# Side-chain swaps in a minibinder against acylphosphatase

The target was acylphosphatase, a small enzyme that hydrolyses acyl phosphates. Its site for the binder combined an exposed strand edge with the face of a neighbouring helix. All structures and outcomes here came from computation, not from experiment.

Target sequence: MRRVDITVQGLVQGVGFRYHTRQEAMRLGVSGYVRNRPDGAVDIVAEGDDDAVQHLIAWAQQGPAAARVSQVDVVEQSPLGNFKRFSIES

Starting binder, 91 residues: DLPPLQMRLPPEGGGAEITITAKVEDPKEFVEAIRGLMNKNFKLKSVEYLSEHRVRATVLAKKGVSLNEIRKLQKKVAKEFREAEAKAAAQ

This is the structural model for those sequences.
Amino acid sequence: MRRVDITVQGLVQGVGFRYHTRQEAMRLGVSGYVRNRPDGAVDIVAEGDDDAVQHLIAWAQQGPAAARVSQVDVVEQSPLGNFKRFSIES
Amino acid sequence: DLPPLQMRLPPEGGGAEITITAKVEDPKEFVEAIRGLMNKNFKLKSVEYLSEHRVRATVLAKKGVSLNEIRKLQKKVAKEFREAEAKAAAQ
């Protein structure tokens, strides 16, 4: 079980980032959430198997086709096991 | 568990800046353990001693180094941190 806080910077809002993040997380069996930040970044909280979380991080470096990701920051966190699904937060 | 590890990934993938902030009994000993983990893929970029028992080490993963190699390093760092904690508790 691994948990990370991911911050995605660039041209990443208004491009379907949150929708596609949820679809990818569901495919990988990752729980948590994604939200838009007021400063234009996208935040992702991801919890799941080590390999599943690793694949989601790699996906976030690219994002959906319309996105232009300039940086991805990843902070390792202790898992809490309190997510049941992956949701979009506003 | 390990203090937050942070990594900063460029847009092309591969490479990274990995920041380790540790609260340990002997920061210099911990830094030497981290230095022993460096290799052709990872360079110790800087060390900042924040206090008597706190240190920030910055490791650069060279371009072309995979996320899997970075994860292997992160797990070795976590092992070194847990061993440092266990050693301090035994004293």

The binder's first strand ran along the target's edge, with Leu5, Met7 and Leu9 forming backbone hydrogen bonds to target Glu76, Val74 and Val72, respectively. On the binder's second helix, Leu67 rested against the target helix, while Arg71 and Lys75 formed salt bridges with acidic target residues. Each variant was built on, and compared with, the best design so far, called the current lead.

## M7Q/P11L/E80K

Predicted binding by the M7Q/P11L/E80K variant trailed far behind that of the starting design. In the binder's strand, Met7 had lain against target Val74 and Pro11 against target Ser70, while Glu80 in its second helix had no lasting contact. The variant could not be placed reliably on the target, and this result alone could not apportion the blame.

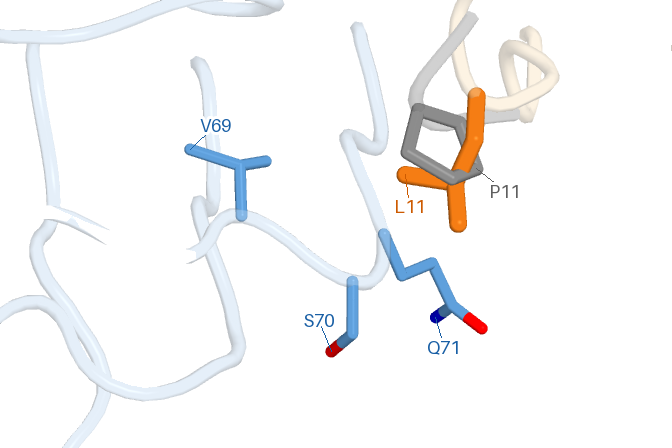
P11L is shown with the old side chain gray, the new one orange, and target Val69, Ser70 and Gln71 blue. These views use one predicted model apiece and draw its polar contacts as dashes; some don't hold up in repeat predictions, and the text doesn't count them.

## M7Q

With M7Q alone in place, predicted binding was far weaker than for the starting design. Binder Met7 had both paired with and leaned on target Val74, whereas the glutamine variant found no dependable placement. Glutamine offers the same backbone groups, so the likely problem was a polar amide replacing a nonpolar side chain.

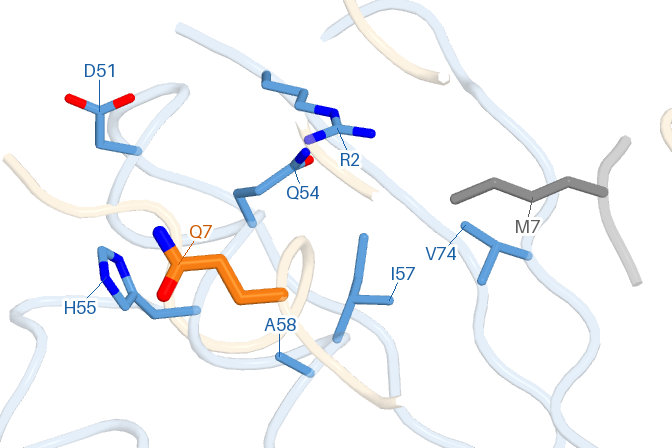
M7Q is laid onto the earlier design's pose, with target residues including Gln54, Ile57 and Val74.

## L5Y

L5Y gave a worse predicted binder than the starting design. Binder Tyr5 still touched target Glu76 but lacked leucine's backbone hydrogen bond to it. New contacts appeared along the strand, including binder Glu12 with target Gln61, but binder Met7 lost its packing against target Val74. The tyrosine may have disturbed how the strand was seated.

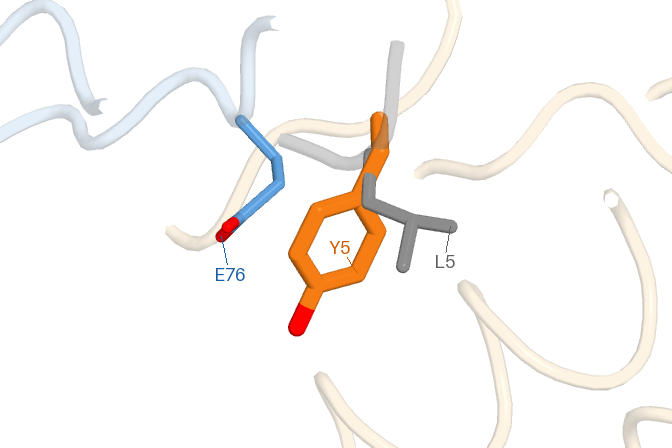
L5Y is shown beside target Glu76.

## D1A/L5E/R71L

In the D1A/L5E/R71L variant, the modelled association was far weaker than in the starting design. Binder Asp1, in a loop, had no regular partner, but Leu5 had lain against target Glu76, and Arg71 had formed salt bridges with target Asp50 and Glu76. No trustworthy complex emerged. Removing those bridges while putting an acid near Glu76 was plausibly unfavorable, though the effects were not separated.

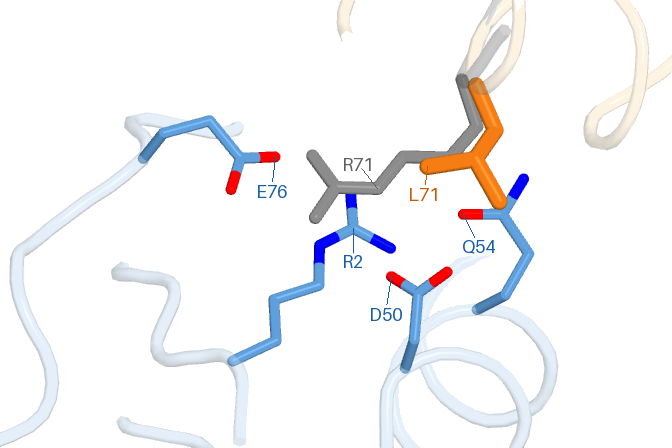
R71L is laid onto the earlier design's pose, near target Arg2, Asp50, Gln54 and Glu76.

## A78L

When it came to A78L, predicted binding got much better, and this variant became the current lead. Neither alanine nor leucine at this position in the binder's second helix touched the target consistently, and binder Leu5 lost its packing against target Glu76. The contacts therefore did not explain the gain.

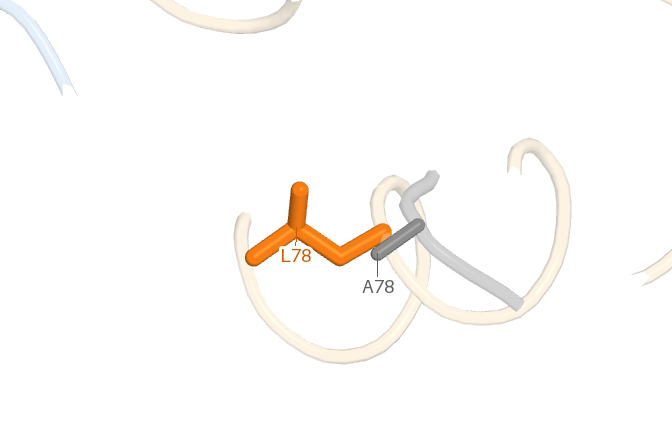
A78L is shown with no target residue near enough to draw.

## P10E

Computed binding by the P10E variant fell short of the current lead's. Pro10, in the binder's strand, had made a backbone hydrogen bond with target Gln61, which the glutamate only grazed. Binder Leu67 also lost its packing against target Gln54. These losses at the target helix may have outweighed new packing by binder Leu5 and Arg8.

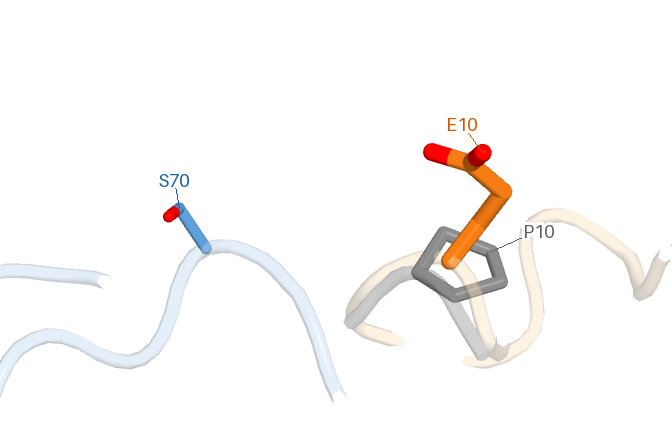
P10E is shown beside target Ser70.

## L67Q

With L67Q in place, expected binding was far weaker than for the current lead. Binder Leu67 had covered Gln54, Ile57 and Ala58 on the target helix, while glutamine merely brushed target Gln61. Binder Met7 also lost its packing against target Val74. In this setting, the swap apparently gave up a nonpolar patch without securing a polar bond in return.

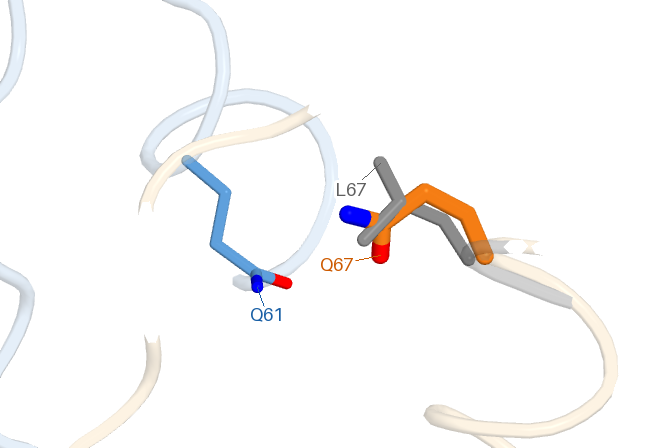
L67Q is shown near target Gln61, with the old binder laid onto the new pose.

## P10E/P11L/L67Q

P10E/P11L/L67Q made a better predicted binder, and all three swaps joined A78L in the current lead. The binder shifted on the target. Its Glu10 lay against target Gln71 in place of proline's bond to Gln61. Where Pro11 had only touched target Ser70, Leu11 added a backbone hydrogen bond to it and reached target Val69. Binder Gln67 left leucine's old patch and hydrogen-bonded to target Gln61.

Unlike proline, leucine has a backbone NH to donate, which may have helped extend the strand pairing. However, P11L was never tried alone, so the credit belonged to the combination, two of whose swaps had been harmful singly.

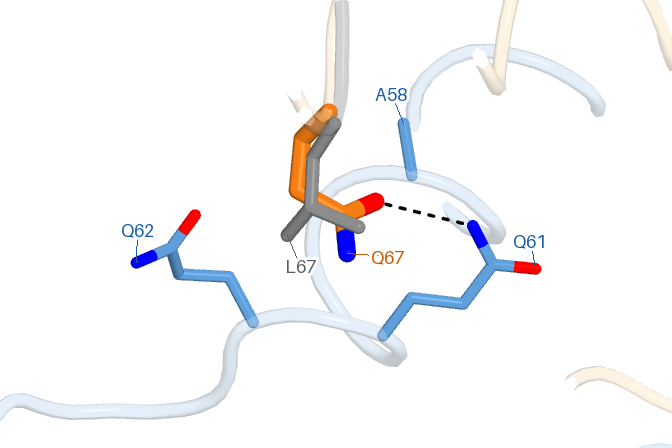
L67Q is shown near target Ala58, Gln61 and Gln62, with the old binder laid onto the new pose.

## M7R/R8H/L78Y

In the M7R/R8H/L78Y variant, predicted binding was far weaker than in the current lead. The binder sat differently, and its Arg7 lacked methionine's backbone bond to target Val74. Binder Arg8 had formed a salt bridge with target Asp73, whereas His8 only skimmed target Val75 and Glu76. Binder Leu78 had by now settled against target Arg2 and Glu76, and tyrosine kept those contacts, suggesting that the trouble lay in the strand.

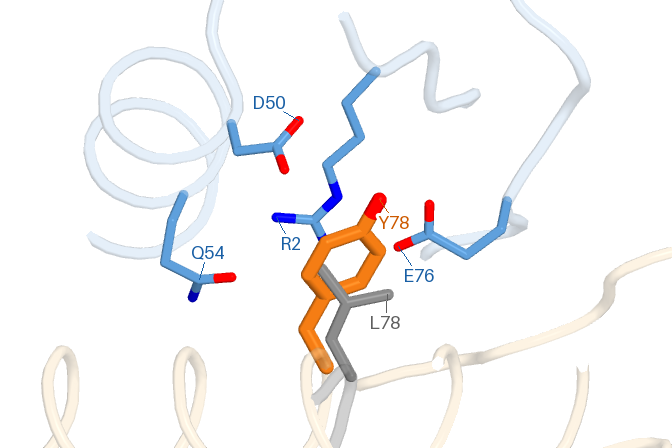
L78Y is shown with target Arg2, Asp50, Gln54 and Glu76.

## Q67L/L78A/R82E

As for Q67L/L78A/R82E, modelled binding got much worse than the current lead's. In an altered pose, binder Leu67 returned to target Ile57 and Ala58, giving up glutamine's bond to Gln61. Binder Ala78 no longer reached target Arg2 or Glu76, and Glu82 lacked arginine's salt bridge to target Asp50. Any of these changes along the helix could have contributed.

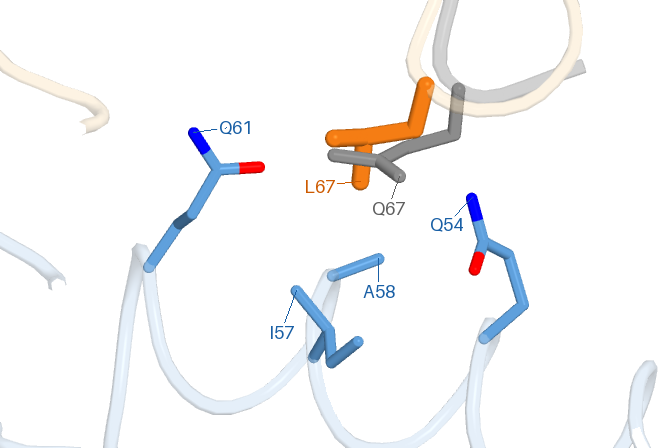
Q67L is shown near target Gln54, Ile57, Ala58 and Gln61, with the old binder laid onto the new pose.

## L5F

Predicted binding by the L5F variant resembled that of the current lead, which kept leucine. Binder Phe5 preserved both the backbone bond and the packing with target Glu76, so an aromatic ring could fit here. Tyrosine's earlier setback might have reflected its hydroxyl or the different design in which it was tried.

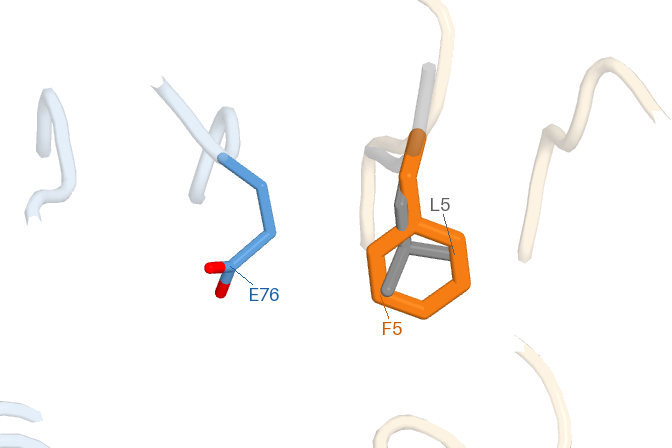
L5F is shown beside target Glu76.

## R71M

With R71M in place, computed binding was stronger than for the current lead, and the swap was carried forward. In the shifted pose, binder Arg71 had no salt bridges and instead lay across target Gln54, His55 and Ala58. Methionine touched the same residues. A flexible, nonpolar side chain probably suited this helix face because it covered the surface without partly burying an unpaired charge.

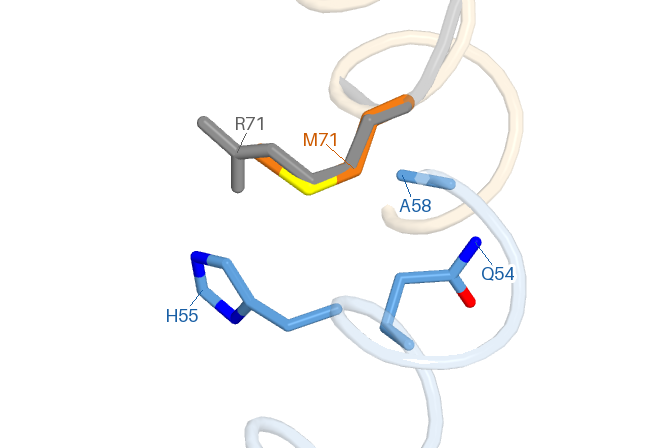
R71M is shown with target Gln54, His55 and Ala58.

## Q74A

Q74A produced a far worse predicted binder than the current lead. Gln74, on the binder's second helix, had hydrogen-bonded to target Gln54 and Gln61, and alanine made no lasting contact. Binder Leu5, Gln6 and Leu11 also lost contacts along the strand. An amide can both donate and accept hydrogen bonds, and this one seemed to steady the wider interface.

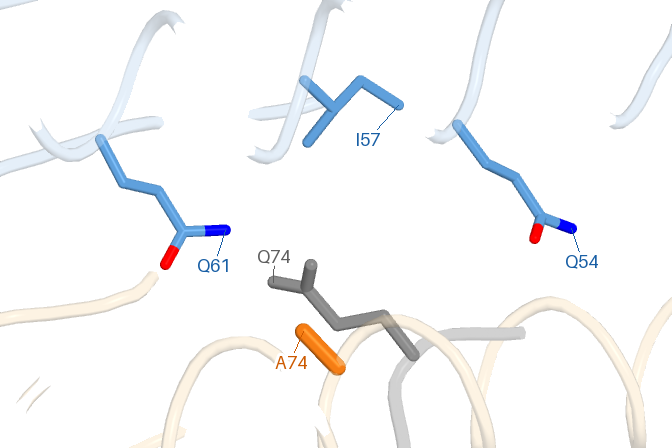
Q74A is shown with target Gln54, Ile57 and Gln61.

## R82E

In the R82E variant, the predicted hold on the target was weaker than in the current lead. Arg82, further along the same binder helix, had formed a salt bridge with target Asp50 despite sitting near the positive target Arg2. Glutamate engaged neither steadily. Attraction to Asp50 apparently mattered more than repulsion from Arg2.

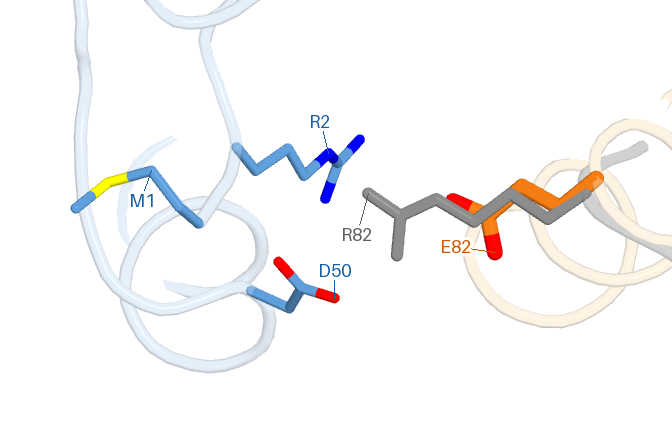
R82E is shown with target Met1, Arg2 and Asp50.

## M7H

When it came to M7H, predicted binding dropped far below the current lead's. By this stage, binder Met7's only steady contact was its backbone bond to target Val74, yet histidine left the binder without a reliable placement. That bond alone did not explain such sensitivity. As with glutamine, a polar side chain may have been ill suited to the surroundings.

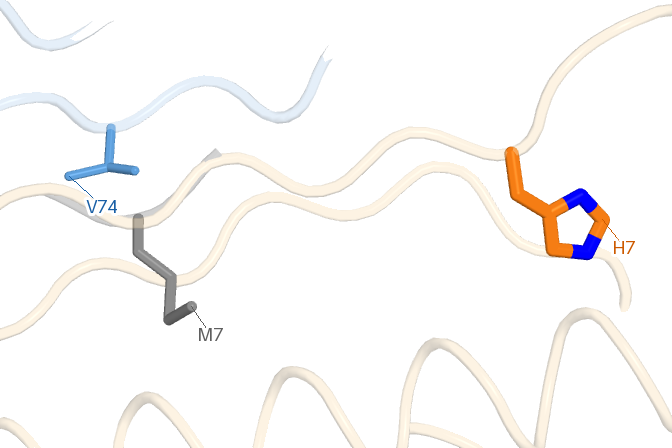
M7H is laid onto the earlier design's pose, beside target Val74.

## M7L

Modelled binding by the M7L variant roughly matched that of the current lead, so methionine stayed. Binder Leu7 retained the backbone hydrogen bond to target Val74. Set beside glutamine and histidine, this suggested that nonpolar character mattered more than methionine's sulfur.

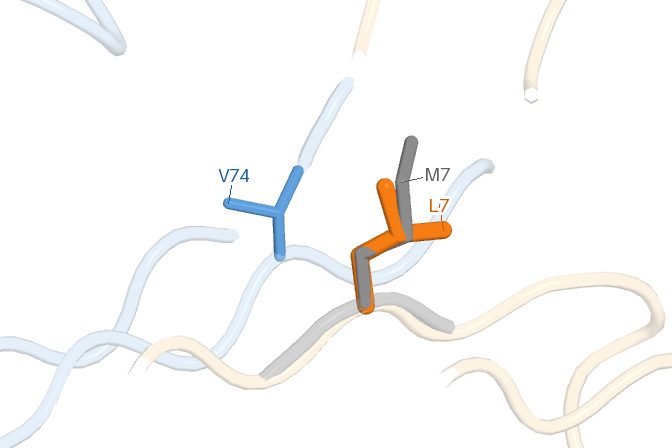
M7L is shown beside target Val74.

## E10Y/L11E/R82V

With E10Y/L11E/R82V in place, expected binding was far weaker than for the current lead. Binder Tyr10 touched target Gln71 as glutamate had. Binder Glu11 kept the backbone bond to target Ser70 but lost leucine's packing against Val69 and Ser70, while Val82 could not replace arginine's salt bridge to target Asp50. Both losses were plausible causes, though none of these swaps was tested alone.

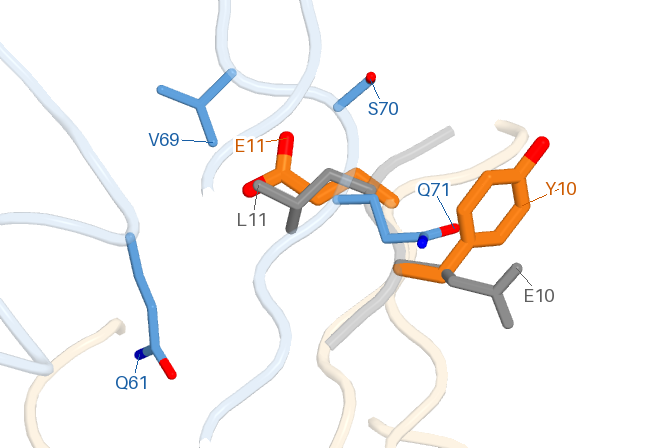
L11E and E10Y are shown with target Gln61, Val69, Ser70 and Gln71.

## M7I

M7I brought no clear change in predicted binding, and the current lead stood. Like methionine, binder Ile7 paired through its backbone with target Val74. Isoleucine is nonpolar and well suited to strands, which probably made it an adequate substitute.

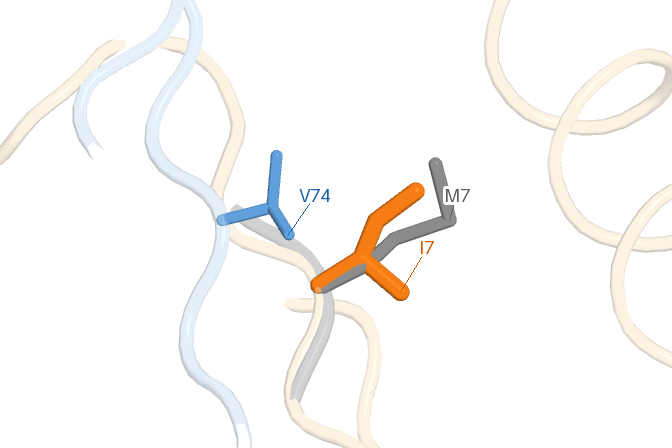
M7I is shown beside target Val74.

## The final design

The best design overall carried P10E/P11L/L67Q/R71M/A78L. It was predicted to bind far better than the starting design, and its interface was modelled with confidence.

Final sequence: DLPPLQMRLELEGGGAEITITAKVEDPKEFVEAIRGLMNKNFKLKSVEYLSEHRVRATVLAKKGVSQNEIMKLQKKVLKEFREAEAKAAAQ

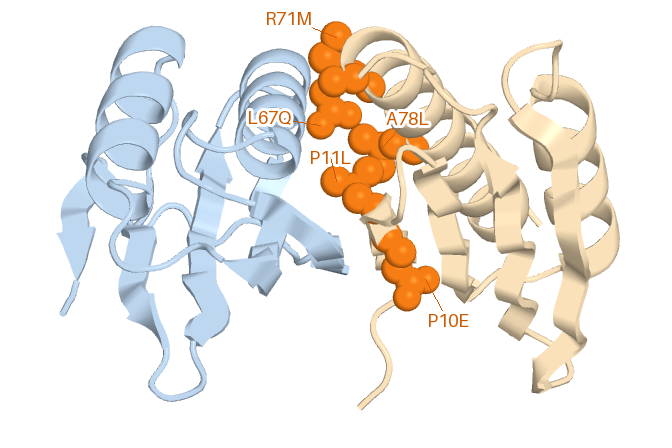
The whole final complex is shown with the target pale blue, the binder pale orange, and side chains that differ from the start as orange spheres.

## What this target wants from a binder

The predictions favored a binder strand whose positions 5, 7, 9 and 11 paired with the backbone of target Glu76, Val74, Val72 and Ser70. Position 5 accepted leucine or phenylalanine, and position 7 called for a nonpolar side chain such as methionine, leucine or isoleucine. In the best design, binder Leu11 also covered target Val69, and binder Arg8 met target Asp73, though neither contribution was isolated.

On the binder's helix, the predictions favored nonpolar Met71 against the target helix, the Gln74 amide between target Gln54 and Gln61, and positive Arg82 near target Asp50. Leucine beat alanine at binder position 78 even before it reached target Arg2 and Glu76. Binder Gln67 bonded to target Gln61, and binder Lys75 to target Asp51.

The changes to avoid were polar residues at binder position 7, loss of the amide at 74, charge reversal at 82 and, at least in the starting design, tyrosine at 5. Binder Glu10 and Gln67 were favored only when introduced together with Leu11, so their predicted value depended on the rest of the interface.